User: The target is an AroM family protein from Paenibacillus.

Target sequence: MLGLLTLGHSPRADLEVPFRSILPSSVPIAMKGGLDGLTPDAILLLAKQAGEHPLHVITQDGPVVIQQEALIGPLEQRANELADAGAKLVVLLCAGDFPPFQSQAVVILPGQLLENKARSTAGSSRLGVVVPAESQVQAAGRRWRQAGFEPAVMLPPDGTGAVEELIDNLRSAEVEQVVLDCISFTWGLKQKLHEELGVPVWLPSELAAREAKEQLLVV

Starting binder: SSLSSERRAAVQKYLADVAVPFLGVEDDEEYIKALASTIRRVLLGSDDEELDEEIVEIIREFLEERQ

Here is the predicted structure of the unmutated complex.
């Protein structure tokens, strides 16, 4: 059994797709969210906590901003519940830079997988970083610069031609590799960027799903 | 089989709530079918695979409106 851990409320059918596709059909998948079972008042208290790592969190009542620091406890609690249900291996459904979890489950961090993959690519400090929202542009720039890269952070436009404009912007920035800095980006986008740019493109859902598959095979 | 109006609205709301990174998926038929099947099983809790075609159309309509 593999556990999936979303930041806000479960279920997230869109985020399950890559794992169901890569894992053998015999592997059950269970999902929990950090906000699952919390009252609206408890969620409001979490959203009021100050911090320096804002996260966009999808709730039953729409998106909210909650600081990473405020979510760690709830996320560790849900990871323990997944472990109690039989999911000793859990993937955090976020590409952000999270610290290691203190939990009964082993938690795969897609953000760490992204950094490791980007760092293993020789001579490639000019990094395209694709983010899904303007509010993430500044934080992504700081994160990837602190990781030792020269980030070019890209916010794709809306509408027709968005992928083509993203490709043109990444090409103009002369990036040597690309990270798709959101767990929700898809394999199709990765492939289009790779084909058009001719550089490595890292997809966090794919990296996490392959890592989870490998770890489930270890006795 | 057909989706009830409540289930259709639930799918539409779900897509709107999580839609932000559906970039470049409009031509990916395998992904759209997998998403529809997963929405049916996980969000709607249904084993009726005949619903998948309607959910695919809701997904396509949603993606077209974002263009």
């Amino acid at each position: 059994m593999l556990g999936l851990l979303t930041l806000g409320h479960s279920p997230r059918a869109d985020l399950e797709v890559p794992f169901r596709s890569i894992l053998p059909s015999s592997v059950p998948i269970a999902m929990k969210g950090g906000l699952d079972g919390l009252t609206p008042d408890a969620i409001l208290l979490l959203a009021k906590q100050a911090g320096e790592h804002p996260l966009h969190v999808i709730t039953q009542d729409g998106p909210v901003v909650i600081q990473q620091e405020a979510l760690i406890g709830p996320l560790e609690q849900r990871a323990n519940e997944l472990a109690d249900a039989g999911a000793k291996l859990v993937v955090l459904l976020c590409a952000g830079d999270f610290p290691p979890f203190q939990s009964q489950a082993v938690v795969i961090l897609p953000g760490q997988l992204l950094e490791n993959k980007a760092r293993s690519t020789a001579g490639s400090s000019r990094l395209g970083v694709v983010v899904p929202a303007e509010s993430q542009v500044q934080a992504a720039g700081r994160r990837w610069r602190q990781a030792g890269f020269e980030p070019a952070v890209m916010l794709p436009p809306d509408g027709t031609g968005a992928v083509e404009e993203l490709i043109d912007n990444l090409r103009s920035a002369e990036v040597e590799q690309v990270v798709l800095d959101c767990i929700s980006f898809t394999w199709g986008l990765k492939q289009k960027l790779h084909e058009e740019l001719g550089v490595p493109v890292w997809l966090p859902s794919e990296l996490a799903a392959r890592e989870a598959k490998e770890q489930l095979l270890v006795v | 089989s057909s989706l009830s109006s409540e289930r259709r609205a639930a799918v539409q709301k779900y897509l709107a709530d999580v839609a932000v990174p559906f970039l470049g998926v409009e031509d990916d038929e395998e992904y759209i079918k997998a998403l529809a099947s997963t929405i049916r099983r996980v969000l709607l809790g249904s084993d009726d695979e005949e619903l998948d075609e309607e959910i695919v159309e809701i997904i396509r309509e949603f993606l077209e409106e974002r263009q």

Expert: All structures and effects on binding here are predictions, untested by experiment.

User: In the first round, is Y14F+L23M predicted to bind more tightly or more loosely than the starting binder?

Expert: Neither, so the start remains the running best. In the binder's first helix, F14 still packs against target R12 and A13 but lacks the hydroxyl that hydrogen-bonded to A13 and D14. In the following loop, M23 keeps target P156 but loses V163 and L189. Together, these losses appear tolerable.

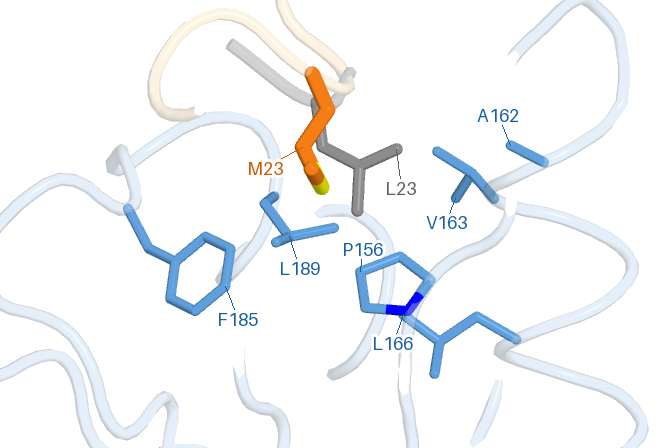
L23M near target P156, V163 and L189, with the old side chain gray, the new one orange and target residues blue. In every panel, a dashed line is a polar contact in that particular model; a bond that most other predictions lack is treated as absent in the text.

User: True or false: V25I+D27E changes predicted binding very little.

Expert: False; it deteriorates sharply, and the model cannot place the binder with confidence. Both edits lie in the binder's loop, where V25 rested on target T186 and D27 had no stable partner. Without a reliable pose, the cause is unclear.

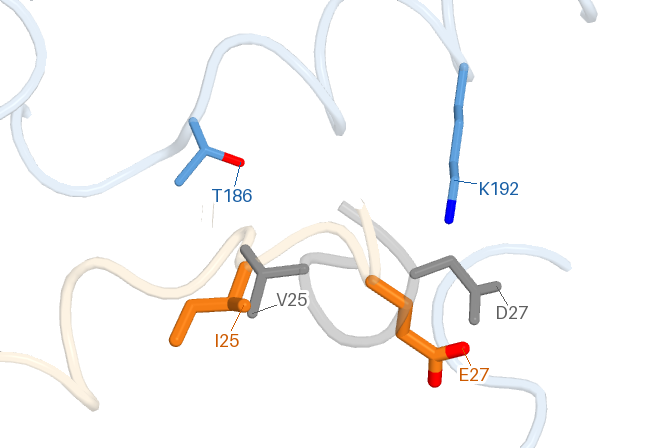
V25I+D27E laid onto the earlier pose, near target T186 and K192.

User: Is V18Y+F22E bad news for predicted binding?

Expert: Yes, it is. In the first helix, the bulkier Y18 keeps target R12 and I58 but loses D14, as does E22. Binder V20 and V25 also lose their packing. Crowding at 18 or an acid near target D14 could be responsible.

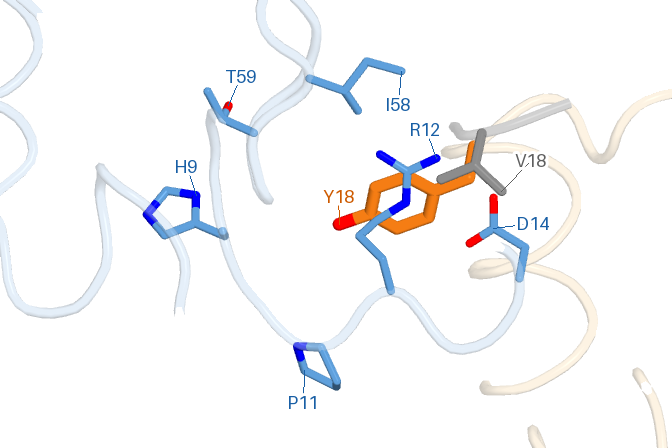
V18Y beside target R12, D14 and I58.

User: Does V18S+D28N do anything to predicted binding?

Expert: Yes, it weakens it. V18 packed against target R12, D14 and I58, whereas the small serine only grazes D14. In the loop, N28 gains a hydrogen bond to target Q191. Lost nonpolar packing plausibly outweighs that bond, though neither edit is isolated.

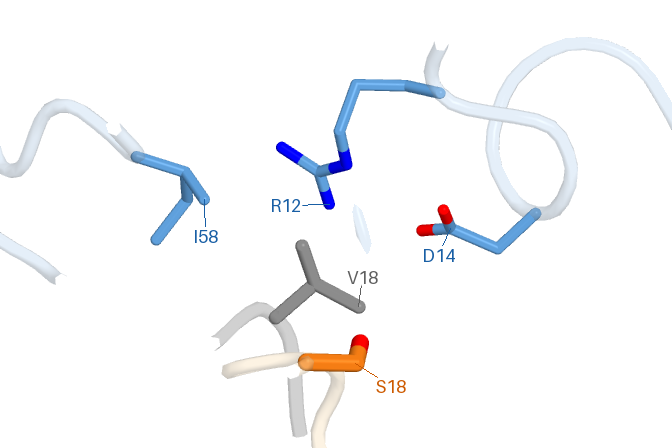
V18S beside target R12, D14 and I58.

User: Should L23R+L43K bind more tightly or more loosely than the running best?

Expert: Far more loosely, in the prediction. The pose shifts, and R23 merely skims the target around V163, where leucine packed against P156, V163 and L189. K43, in the second helix, drifts from target P11 toward Q60. A charge probably suits the nonpolar patch at 23 poorly, but K43 may contribute.

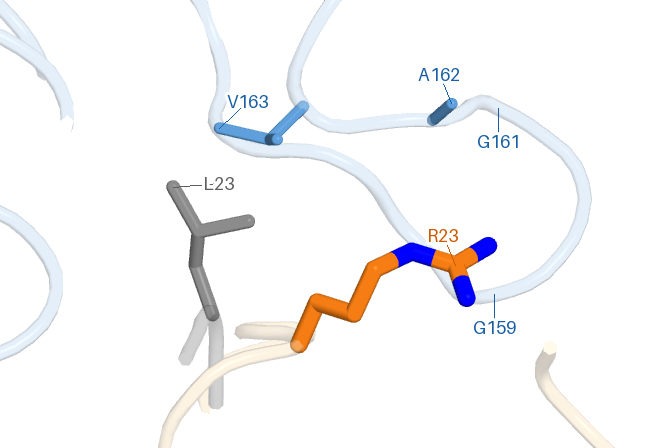
L23R near target A162 and V163, with the old binder laid onto the new pose.

User: True or false: D17N+A34H leaves predicted binding much the same.

Expert: True. N17, in the first helix, hydrogen-bonds to the backbone of target T59 and G62, and H34, in the second, to target S21. Both replace marginal contacts, but binder V20 loses target P132. The new bonds may only repay the cost of displacing water.

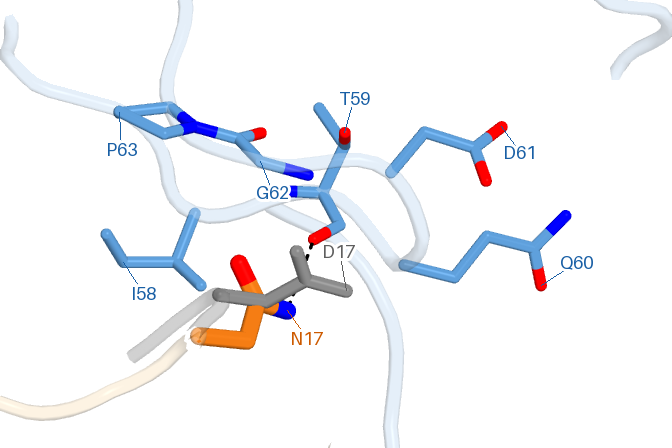
D17N beside target T59 and G62.

User: Does the model treat D27N as bad news?

Expert: Yes, very bad: predicted binding falls steeply, with no trustworthy pose. D27 had no consistent target contact, so contacts do not explain this. Since the glutamate variant also fared badly, aspartate's short reach and charge may together support the binder's loop.

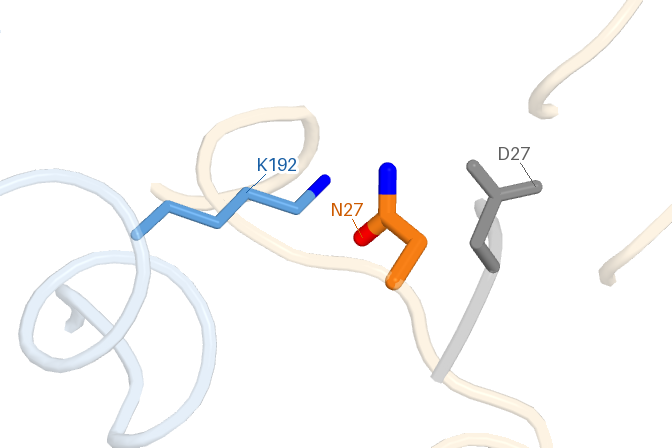
D27N laid onto the earlier pose, near target K192.

User: Does D17I+L23F affect predicted binding at all?

Expert: Not really. I17 settles against target G62, and F23 adds target A162 and L166 to leucine's contacts, while binder Y14 loses target R12. The nonpolar patch seems to accept a ring without any evident benefit.

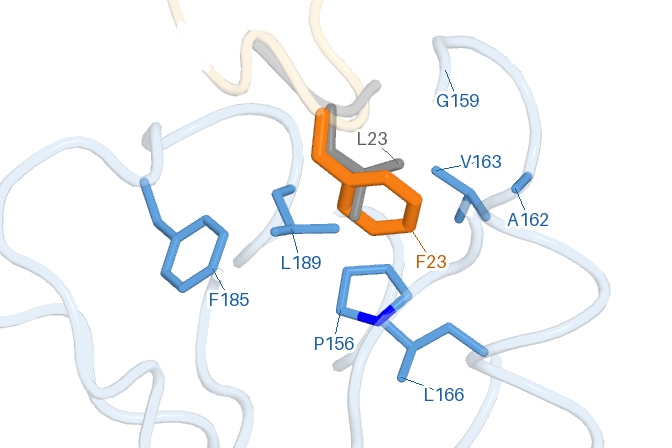
L23F among target P156, A162, V163, L166 and L189.

User: Is L43Y expected to tighten or loosen binding?

Expert: Neither; predicted binding is about level. Tyrosine packs against target P11, which leucine only brushed. Binder D27 gains a salt bridge to target K192, while Y14 loses target R12. Position 43 looks peripheral.

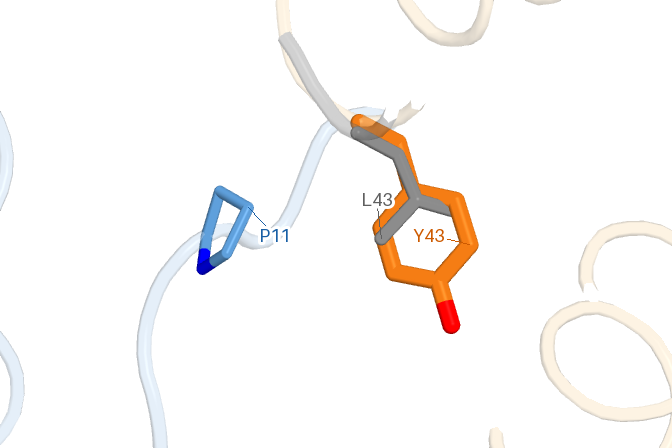
L43Y beside target P11.

User: True or false: P21A+L23I makes little difference to predicted binding.

Expert: False; it improves, and this becomes the running best. A21, late in the first helix, keeps target S184 but gives up F185. I23 picks up F185 and A162, retains P156 and V163, and loses L189. Removing proline may relax the helix, or isoleucine may fit better; the pair cannot tell us which.

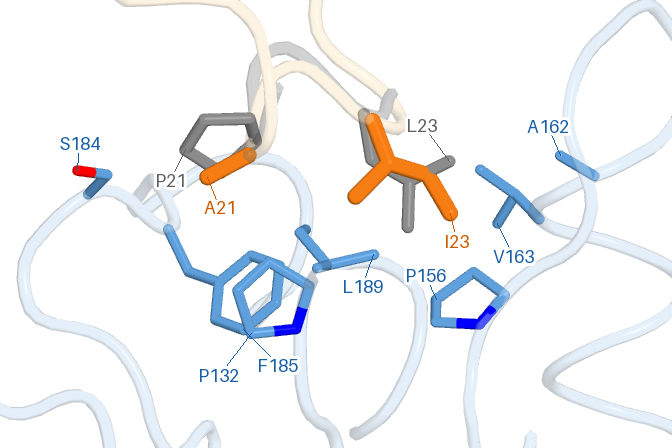
P21A+L23I near target P156, V163, S184 and F185.

User: With those carried forward, is D17I+V18T bad news?

Expert: It is predicted to be neither good nor bad. I17 packs against target I58, Q60 and G62, which aspartate only grazed. T18 keeps target R12 but loses D14, and binder K13 gains a salt bridge to target D61. Threonine's valine-like shape may explain why it is tolerated in this pair.

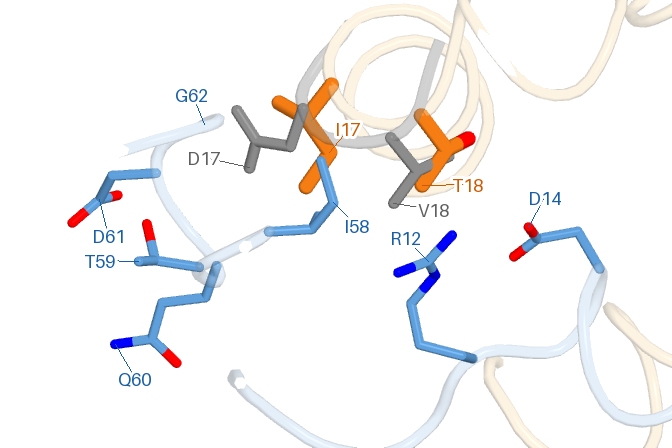
D17I+V18T near target R12, D14, I58, Q60 and G62.

User: Does D28A do anything to predicted binding?

Expert: Hardly anything. This loop residue loses only a faint contact with target G188, so its charge seems dispensable. Nearby, binder V20 gains target S184 and F185, A21 moves from S184 to D14, and I23 loses V163 and F185.

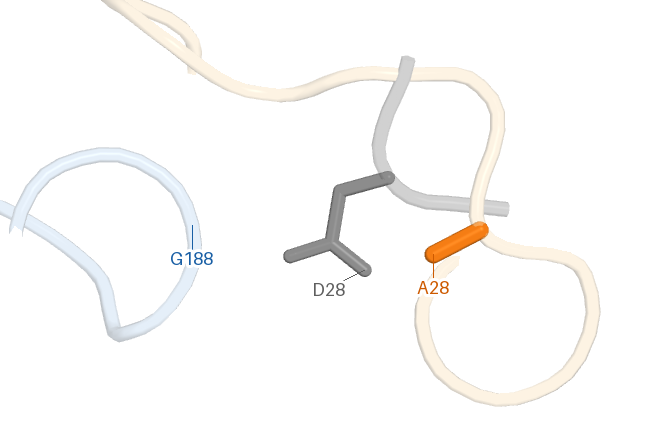
D28A near target G188.

User: Is F22L predicted to bind more tightly or more loosely than the running best?

Expert: More tightly, and it becomes the new running best. In this background, neither side chain at the first helix's end touches the target consistently. Binder V20, A21 and I23 rearrange much as with D28A, which brought no gain, so the contacts leave this unexplained. Leucine may fit better within the binder itself.

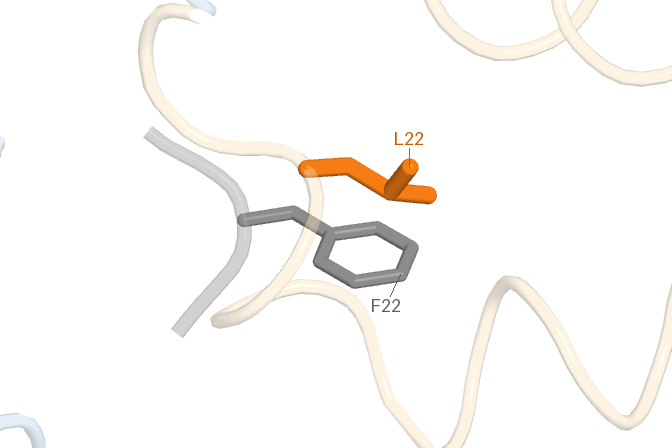
F22L, with no target residue close enough to be drawn.

User: True or false: adding E26T+A34F barely changes predicted binding.

Expert: False; it deteriorates greatly. In the loop, T26 gives up the salt bridge to target K192 and only brushes T160 and G161. F34 extends alanine's contact with target V17 to R20 and S21. The lost charge pair is a plausible cause, though the bulky ring could also be to blame.

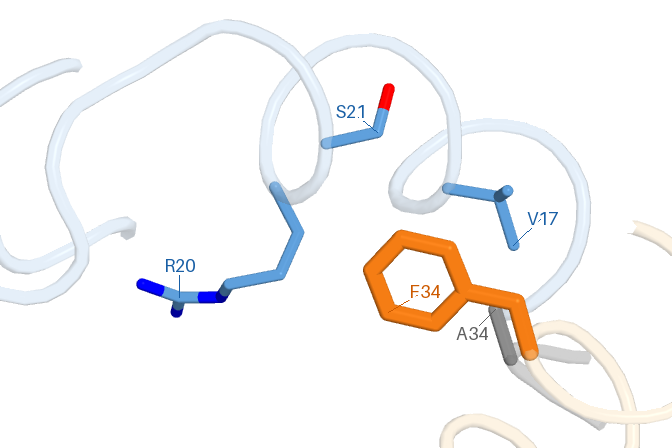
A34F beside target V17, R20 and S21.

User: Is L35I bad news in the model?

Expert: Yes, predicted binding weakens. In the second helix, I35 keeps target D14 and V17 but loses A13. Binder A34 and V42 also lose contacts, with target V17 and A13 respectively. Isoleucine branches closer to the backbone, which may unsettle this helix against the target's.

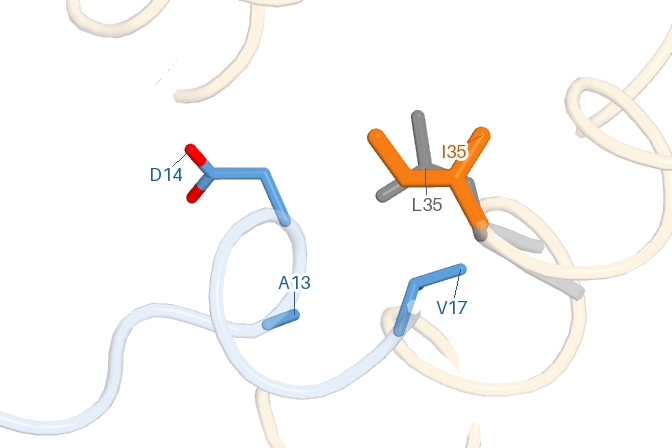
L35I against target A13, D14 and V17.

User: Does L63I have any predicted effect on binding?

Expert: Not really. In the third helix, position 63 gains a backbone hydrogen bond to target T160, and binder L22 and F62 pack there too. Binder R66 loses its own backbone bond to T160, so this looks like an even trade.

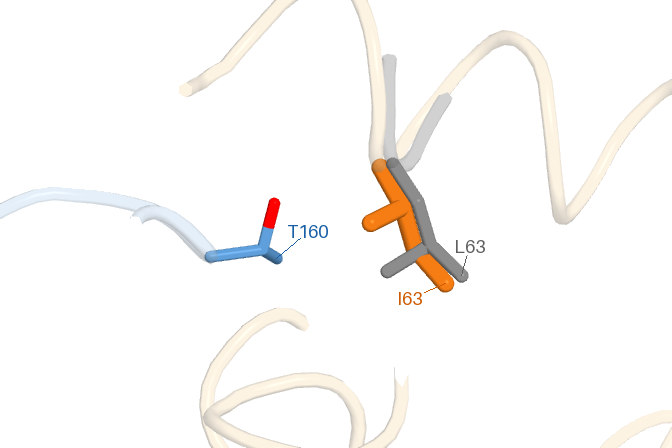
L63I near target T160.

User: Should Q12R+L43I bind more tightly or more loosely?

Expert: About as well, by prediction. Binder position 12, in the first helix, has no lasting target contact before or after. I43 brushes target A13 as well as P11. Both probably sit too far out to matter much.

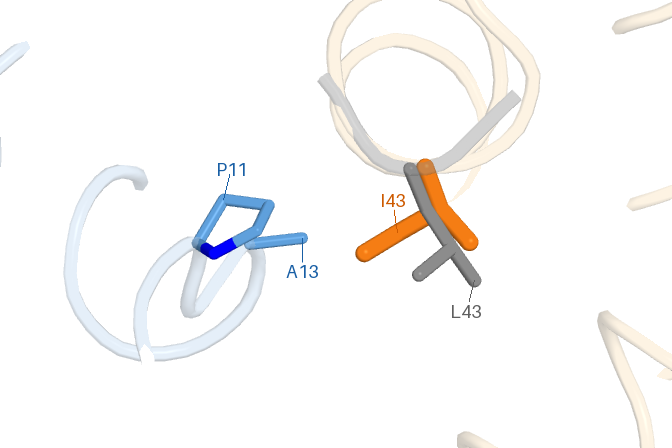
L43I near target P11 and A13.

User: True or false: I23L+L43R changes predicted binding very little.

Expert: True, although the pose shifts. L23 adds target V163 to P156 and L189, while R43 leaves target P11 to graze Q60. Binder Y14 trades target A13 for I58. A positive charge at 43 seems tolerable, pointing to R23 as the likelier problem in L23R+L43K.

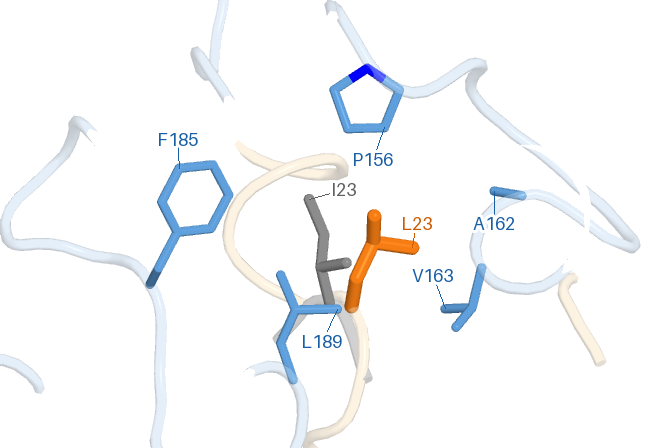
I23L near target P156, V163 and L189.

User: Which design comes out best overall?

Expert: The one carrying P21A+F22L+L23I. It is predicted to bind far better than the start, with a confidently modelled interface.

Final binder: SSLSSERRAAVQKYLADVAVALIGVEDDEEYIKALASTIRRVLLGSDDEELDEEIVEIIREFLEERQ

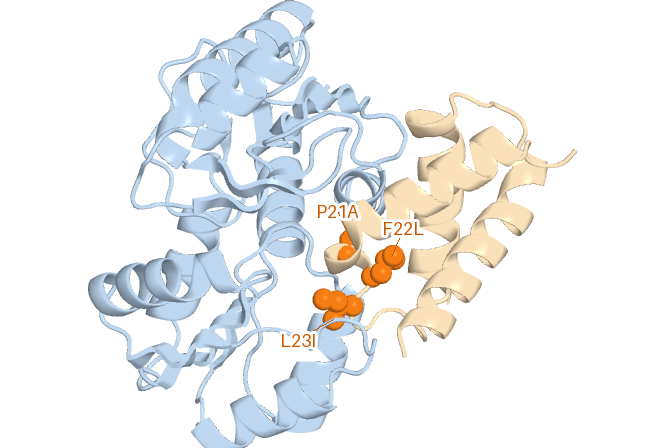
The final complex, with the target pale blue, the binder pale orange and the changed side chains as orange spheres.

User: What does this target want from a binder?

Expert: The predictions favor nonpolar packing on two areas. Along the target's stretch from P11 to V17, binder Y14, V18, Y31, L35, T38 and V42 carry the interface. Leucine is preferred to isoleucine at 35, a valine-sized side chain seems to suit 18, and Y14's hydroxyl appears optional.

On the other area, binder V20 meets target P132, S184 and F185, I23 meets P156 and L189, and V25 meets T186. Position 23 accepts several hydrophobic side chains, with the favored design pairing isoleucine there with A21 and L22. Salt bridges join binder E26 to target K192 and binder R41 to target E16, though neither is tested alone.

The predictions favor keeping D27 and avoiding L35I. From paired edits, they also caution against arginine at 23, tyrosine or serine at 18, glutamate at 22, and E26T with A34F. Extra contacts at binder positions 17, 43 and 63 bring no clear predicted gain.